Reshaping a nanobody against a Porticoccaceae ABC transporter

The surface this nanobody covers is largely helical, with neighbouring loops, and mixes hydrophobic side chains with polar and charged ones. It belongs to an ABC transporter from a Porticoccaceae bacterium, and the sequence shown may be just one domain. Every structure and binding outcome here is computed rather than measured.

Target sequence: MARYIIFGLLLSAATLSFSNEGDSNDPFEGFNRVFYELNFNILDPLLIKPVAVVYDGIAPKPLRVGLRNFFSNLDEIPNLANNILQGKLSAAGQNGGRFIINTTFGLAGFLDIAKSAGLYPAEKEDFGQTLAVWGVPEGPYLMLPFFGPSTLRDAPSNYVDSLLDPFNYNDSLSVRVAVKGVDLISLRADLLGIDDVMSGDEYLFVRDVYLQNREYVISDGVIEDDFDDLEDY

Starting nanobody: QVQLVESGGGLVQPGGSLRLSCAASGFTLDDYNNYWVRQAPGKGPEWLSHMSRGGSSTKYTDSVKGRFTISRDNAKNTLYLQMNSLKPDDTAVYYCVAEAYGGYNIFYWGQGTQVTVSS

Co-folded model of the target and the binder:
Amino acid sequence: MARYIIFGLLLSAATLSFSNEGDSNDPFEGFNRVFYELNFNILDPLLIKPVAVVYDGIAPKPLRVGLRNFFSNLDEIPNLANNILQGKLSAAGQNGGRFIINTTFGLAGFLDIAKSAGLYPAEKEDFGQTLAVWGVPEGPYLMLPFFGPSTLRDAPSNYVDSLLDPFNYNDSLSVRVAVKGVDLISLRADLLGIDDVMSGDEYLFVRDVYLQNREYVISDGVIEDDFDDLEDY
Amino acid sequence: QVQLVESGGGLVQPGGSLRLSCAASGFTLDDYNNYWVRQAPGKGPEWLSHMSRGGSSTKYTDSVKGRFTISRDNAKNTLYLQMNSLKPDDTAVYYCVAEAYGGYNIFYWGQGTQVTVSS
């Protein structure tokens, strides 16, 4: 407890040092802080975390692992599409192969058979990364209600990626909401036991972590990341 | 209980080498994206290296590319950062970070380990 509080204070002091330059890409800070409060101080503690605690307490671990595997398998579809659009055909092949194997032999993705056979998940790719590789600038920081940190480039890209979610084509709104809810709750349950250790201005910390991680991930999008390709040469 | 514990930091001379370890408990590192992040005094966090879920992809920032190597031992559930050709500019607190899959931008942070490069 005290160890994490002290750590949060030190990170907050360093974050404040950054904040001397940080306002250049957050022109919507007022809106963003309102949605930060909604997501992290209202929705999570009043709805998402309580439901996740119940899920963690009643769902057996094989079911929790299976649900995480299932949703991870669905993500292979947008990963494949975005890897193709970025020209990463080897990674796209990995996405396709994993999706086929786990969907057919892994009980619709509940068993990660491809991983057991040595075909591991490729890096997550989204349309925001694809746009960045194509040269679209990041734009202002945005805190989206329900979705969390984003940018002007990344926020509409989430809609494009959603077109590749097969459950979004289900006619029933109840099914679409339930599937996303189960995905969210299963993810949140895996995070139980890690309390918020941040102190100081948590909004600035979350924003700066998102923006810097996003820049790091995107800037590496032009770096060859397939050591398997090196073997093949 | 989910926990990340970094170790292996210390004082090293310029040009030396150091290997950082990050032991995870309560979850499987292989199921998450893993990162090394450092924070030097008076500077912002710098995301140094990334290993994808399953270890199929690794990435490095330009300042450490060719000098640092990220690796993971899934049997020990431990992430490593091999740091070679260390410079005084590498002096910082180094953090192990795991990112939850699913796009919610939730990060598990370790406590950090101090690395000091000084003659």

Numbering is sequential along each chain, rather than following an antibody scheme. Each round makes substitutions in the parent, the best nanobody so far.

Round 1. Compared with the parent, p.Tyr32Asp + p.Tyr35Lys + p.Ser57Arg is predicted to preserve affinity. In the binder's CDR1, Asp32 loses a faint contact with target Asp190, and Lys35 only grazes target Tyr216, against which the tyrosine packs. In CDR2, Arg57 gains a salt bridge to target Asp229 as the pose shifts. The new charge pair may offset the lost packing. The parent stays.

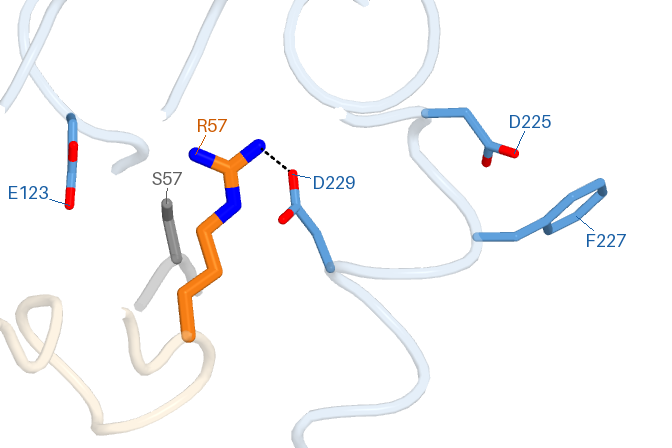
The p.Ser57Arg site, with the old side chain in gray, the new one in orange, and target Glu123, Asp225, Phe227 and Asp229 in blue. Each close-up shows one of several predicted models, with close polar atoms joined by dashes; a bond that most other predictions lack is treated as absent in the text.

Round 2. The p.Asp31Arg + p.Tyr35Arg variant is one to drop, with weaker predicted binding. In the parent, binder Asp31 pairs with target Lys115 and binder Tyr35 rests against target Tyr216. Arginine could repel that lysine and replace the aromatic packing poorly, but the variant cannot be placed reliably, so its contacts offer no confirmation.

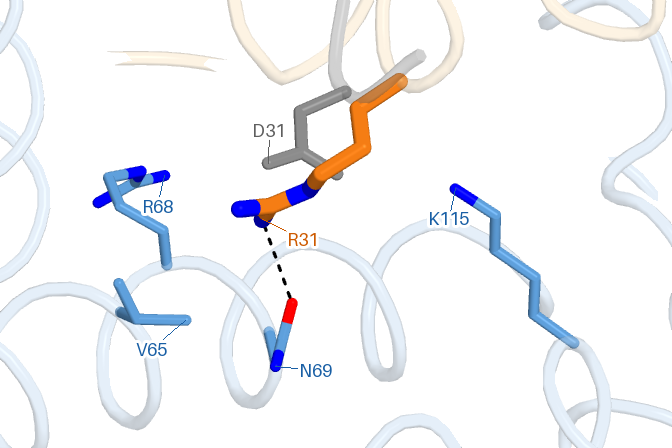
The p.Asp31Arg site with target Val65, Arg68, Asn69 and Lys115.

Round 3. The p.Gly54Ala + p.Ser56Thr + p.Thr58Ile variant shows essentially unchanged binding in the prediction. Within CDR2, Ala54 adds packing against target Tyr120, while Thr56 loses serine's hydrogen bond to the backbone of target Pro121. Binder position 58 makes no lasting contact either way. The pose shifts at some cost to CDR3 contacts, so gains and losses may cancel. The parent stays.

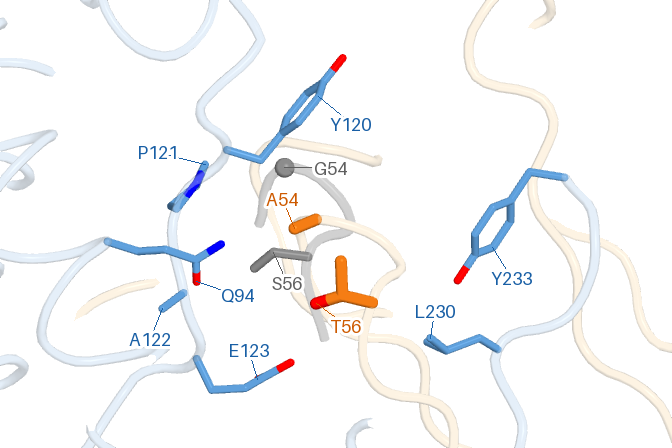
The p.Gly54Ala + p.Ser56Thr sites with target residues including Tyr120, Pro121, Ala122 and Glu123.

Round 4. Relative to the parent, p.Asp30Phe + p.Ser56Thr + p.Tyr108Leu is predicted to leave affinity about the same. Binder Phe30 trades a salt bridge with target Lys115 for packing against target Tyr120, and binder Thr56 again loses its hydrogen bond. In CDR3, Leu108 retains contact with target Ile194 but gives up tyrosine's contacts with target Asp190 and Leu191. None of these substitutions is carried forward.

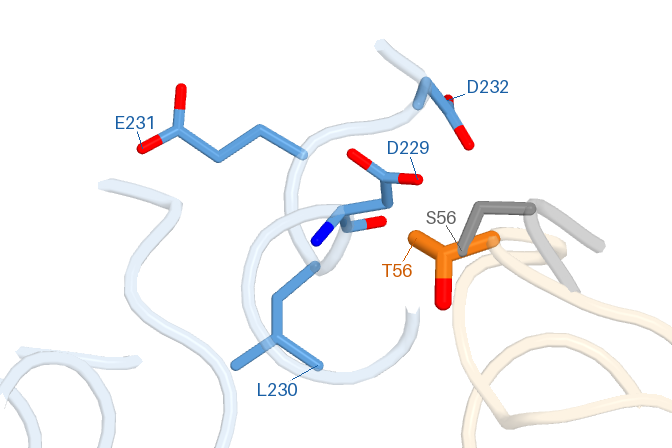
The p.Ser56Thr site with target Asp229, Leu230, Glu231 and Asp232, the parent overlaid on the new pose.

Round 5. The p.Ser52Tyr variant is a keeper, predicted to bind better. This CDR2 serine only brushes target Pro121 and Glu123, whereas tyrosine reaches far enough to lie against Glu123. The pose shifts, and binder His50 gains a hydrogen bond to target Tyr216, though some packing elsewhere is lost. The larger ring probably fills space beside the target loop. This variant becomes the parent.

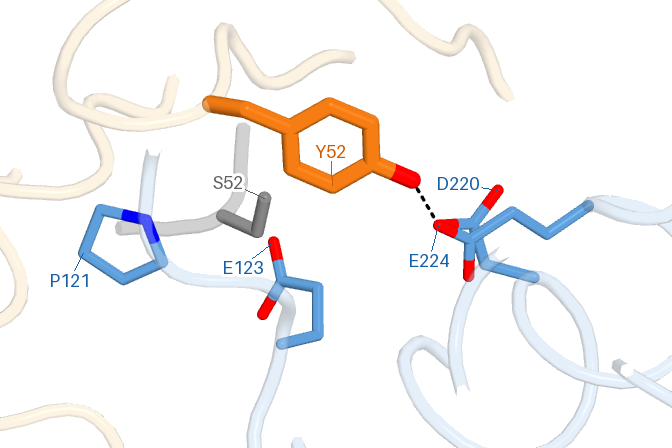
The p.Ser52Tyr site with target Pro121, Glu123, Asp220 and Glu224.

Round 6. The p.Ser56Asn variant shows about the same computed binding. In the current parent, binder Ser56 no longer has a stable partner, and asparagine merely skims target Asp225. Although the pose moves, this CDR2 position appears to contribute little. The parent stays.

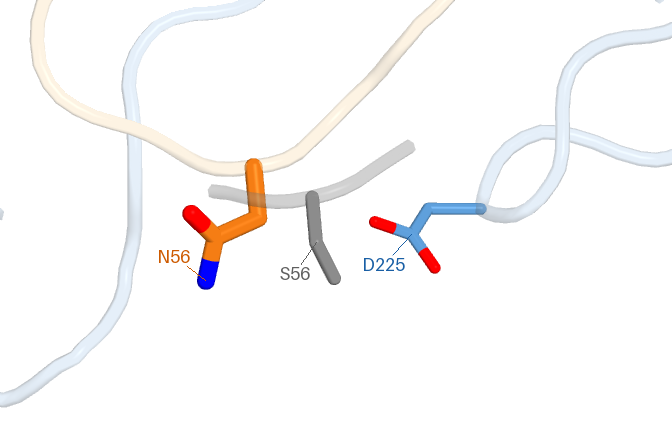
The p.Ser56Asn site with target Asp225.

Round 7. Compared with the parent, p.Phe107Asn is predicted to reduce affinity. The CDR3 phenylalanine lies against target Asn213, while the smaller, polar asparagine finds no consistent partner. The pose shifts, and framework Trp109 loses its packing against target Val209. The ring probably helps seat the binder on this helix, so it is retained.

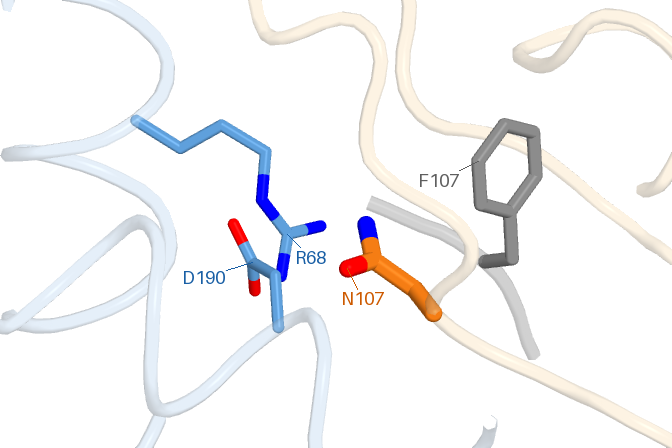
The p.Phe107Asn site with target Arg68 and Asp190, the parent overlaid on the new pose.

Round 8. The p.Tyr32Phe + p.Ala100Leu + p.Gly103Phe variant is one to keep, with stronger predicted binding. Two small CDR3 residues with little or no contact give way to hydrophobic ones. Binder Leu100 meets target Leu191 and Ile194, and binder Phe103 meets target Ile48, Leu184, Arg188 and Leu191. Binder position 32 has no regular partner before or after. In the shifted pose, binder Tyr35 and Trp47 gain hydrogen bonds to target Asn213 and Gln212, respectively. Burying nonpolar helix surface is a plausible explanation, though no substitution is tested alone. All three enter the parent.

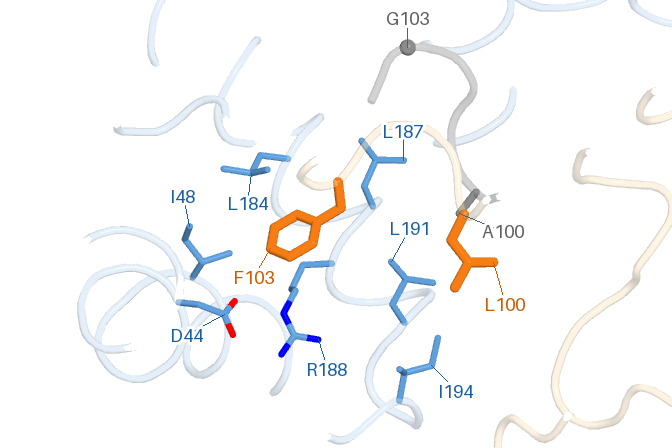
The p.Ala100Leu + p.Gly103Phe sites with target residues including Ile48, Leu184, Leu191 and Ile194, the parent overlaid on the new pose.

Round 9. The p.Tyr35Ile + p.Tyr52His variant shows greatly reduced binding in the prediction. Binder Ile35 lacks both the hydroxyl that bonds to target Asn213 and the ring that lies against target Tyr216. Binder His52 still contacts target Glu123 and adds a hydrogen bond to its backbone. The pose shifts, breaking hydrogen bonds to target Gln212 and Tyr216. The contacts cast suspicion on position 35, but the two effects cannot be separated. The parent stays.

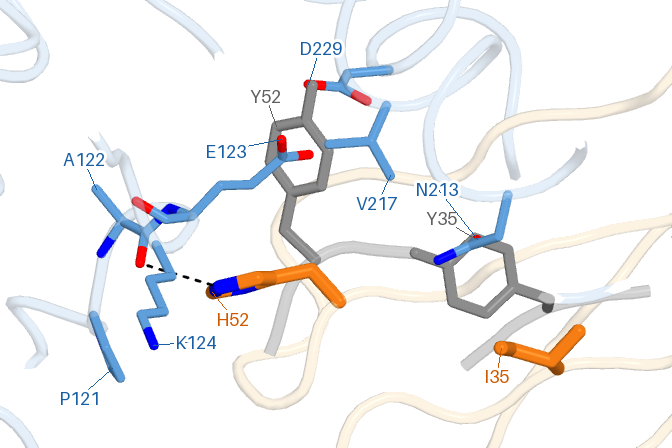
The p.Tyr35Ile + p.Tyr52His sites with target residues including Pro121, Glu123, Asn213 and Val217.

Round 10. Against the parent, p.Gly102Trp + p.Tyr104Leu is predicted to enhance affinity. In CDR3, Gly102 hardly reaches target Leu187, whereas tryptophan lays its broad ring against target Leu184. Binder Leu104 keeps tyrosine's contacts with target Asn39 and Phe40, leaves target Phe146 through Gly148, and picks up target Asp44. As the pose adjusts, binder Phe32 reaches target Leu191 and binder Tyr101 hydrogen-bonds to target Asp44. Redistributing bulk may fit the loop better to the helices. Both substitutions are carried forward.

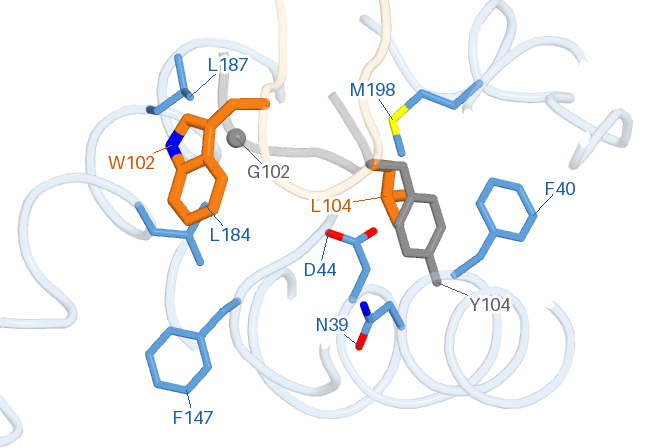
The p.Gly102Trp + p.Tyr104Leu sites with target residues including Asn39, Phe40, Asp44 and Leu184, the parent overlaid on the new pose.

Round 11. The p.Ile106Leu variant brings no predicted gain or loss. The CDR3 isoleucine sits against target Met198, while leucine makes only glancing contact with target Ile194, Val197 and Met198. The position seems to tolerate a differently branched hydrophobic side chain of the same size. The parent stays.

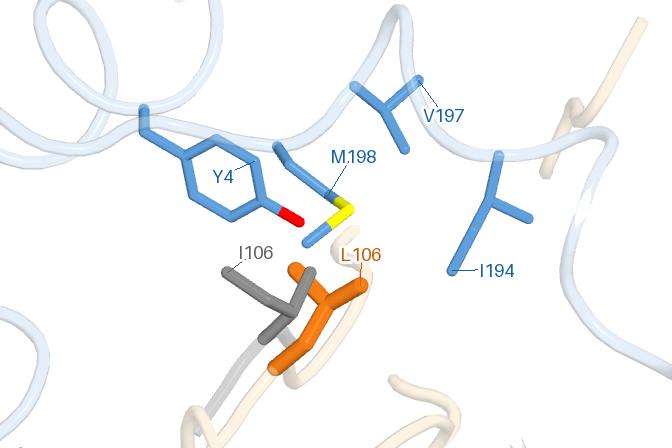
The p.Ile106Leu site with target Tyr4, Ile194, Val197 and Met198.

Round 12. The p.Tyr108Gln variant shows roughly unchanged modelled binding. The CDR3 tyrosine rests against target Tyr4 and Val197, whereas glutamine just brushes Val197. The pose shifts and other contacts are exchanged, without clearly explaining the tie. Together with round 4, this suggests that the ring is dispensable. The parent stays.

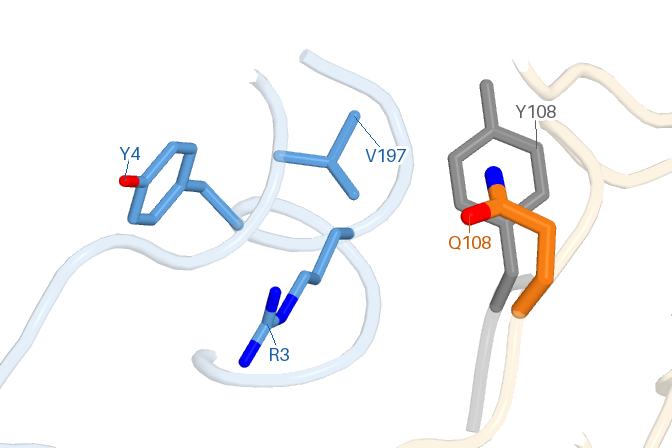
The p.Tyr108Gln site with target Arg3, Tyr4 and Val197.

Round 13. Compared with the parent, p.Asp31Tyr + p.Ser56Asn + p.Asn105Gly is predicted to enhance affinity. Binder Asp31 by now lacks a stable partner, and its replacement tyrosine packs against target Arg68. Binder position 56 remains marginal. In CDR3, Gly105 gives up asparagine's packing and its hydrogen bond to the backbone of target Val206, but in the shifted pose binder Trp102 reaches target Leu187 and binder Trp109 meets target Val209. The new ring, a more flexible loop, or both may be responsible. All three substitutions are kept.

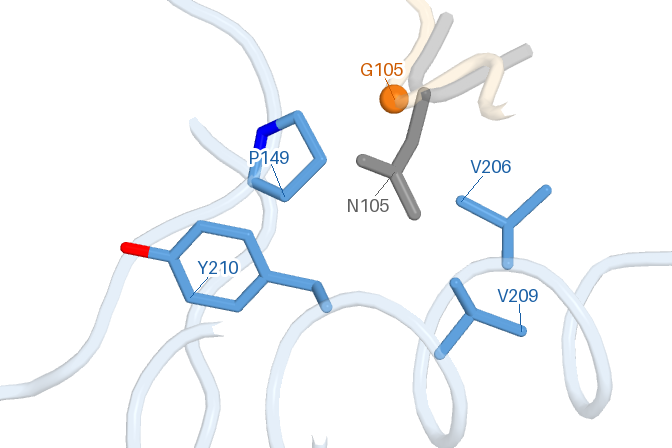
The p.Asn105Gly site with target Pro149, Val206, Val209 and Tyr210.

Round 14. The p.Tyr101Arg + p.Trp102Gly + p.Phe103Gly variant is one to drop, predicted to bind far worse. The parent's three CDR3 rings cover a patch that includes target Leu43, Ile48, Phe146, Phe147, Leu184, Leu187 and Leu191. The glycines make little or no contact, the pose shifts, and binder Arg101 forms a salt bridge with target Asp75. That charge pair apparently cannot replace so much hydrophobic burial. The parent stays.

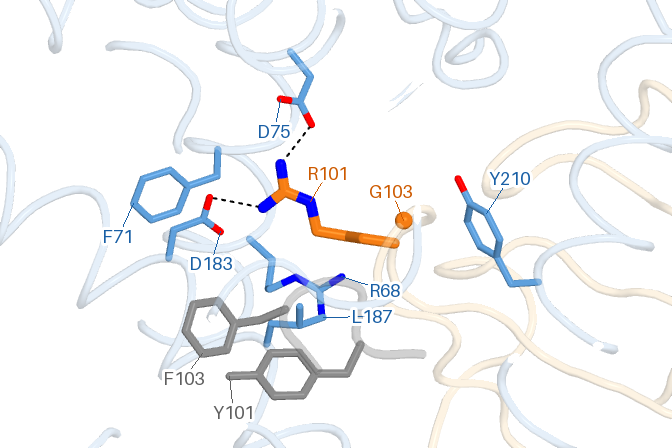
The p.Tyr101Arg + p.Phe103Gly sites with target residues including Arg68, Phe71, Asp75 and Leu187, the parent overlaid on the new pose.

The best design overall comes from round 13 and also carries the substitutions of rounds 5, 8 and 10. It is predicted to bind far better than the starting nanobody, and its interface is modelled with confidence.

Final nanobody: QVQLVESGGGLVQPGGSLRLSCAASGFTLDYFNNYWVRQAPGKGPEWLSHMYRGGNSTKYTDSVKGRFTISRDNAKNTLYLQMNSLKPDDTAVYYCVAELYWFLGIFYWGQGTQVTVSS

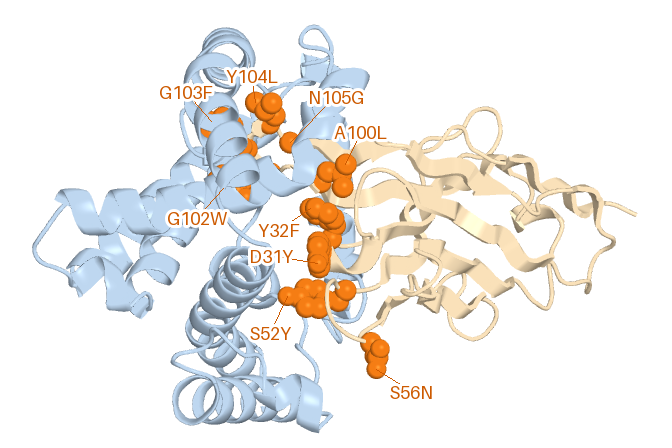
The final complex, with the target in pale blue, the binder in pale orange, and side chains that differ from the start as orange spheres.

For this target, the predictions favor a bulky, hydrophobic CDR3. Binder Leu100, Tyr101, Trp102 and Phe103, helped by Phe32 in CDR1, cover the helical surface around target Leu184, Leu187, Leu191 and Ile194, while binder Leu104 meets target Phe40. Glycine is accommodated at binder position 105. Because these residues are tested in groups, the evidence supports the combination more than any one member.

Elsewhere, the predictions favor aromatic side chains, often with a hydrogen-bonding group. Binder Tyr35, Trp47, His50, Phe107 and Trp109 line the target helix from Phe205 to Tyr216, and binder Tyr52 covers the loop around target Glu123. Single substitutions directly support Tyr52 and Phe107. Binder Tyr31 meets target Arg68, and binder Asp30 and Arg53 pair with target Lys115 and Asp75, respectively.

Binder positions 56, 106 and 108 tolerate the alternatives tried. The predictions argue against stripping the rings from positions 101 to 103 or making position 107 small and polar, and they suggest caution in replacing binder Tyr35.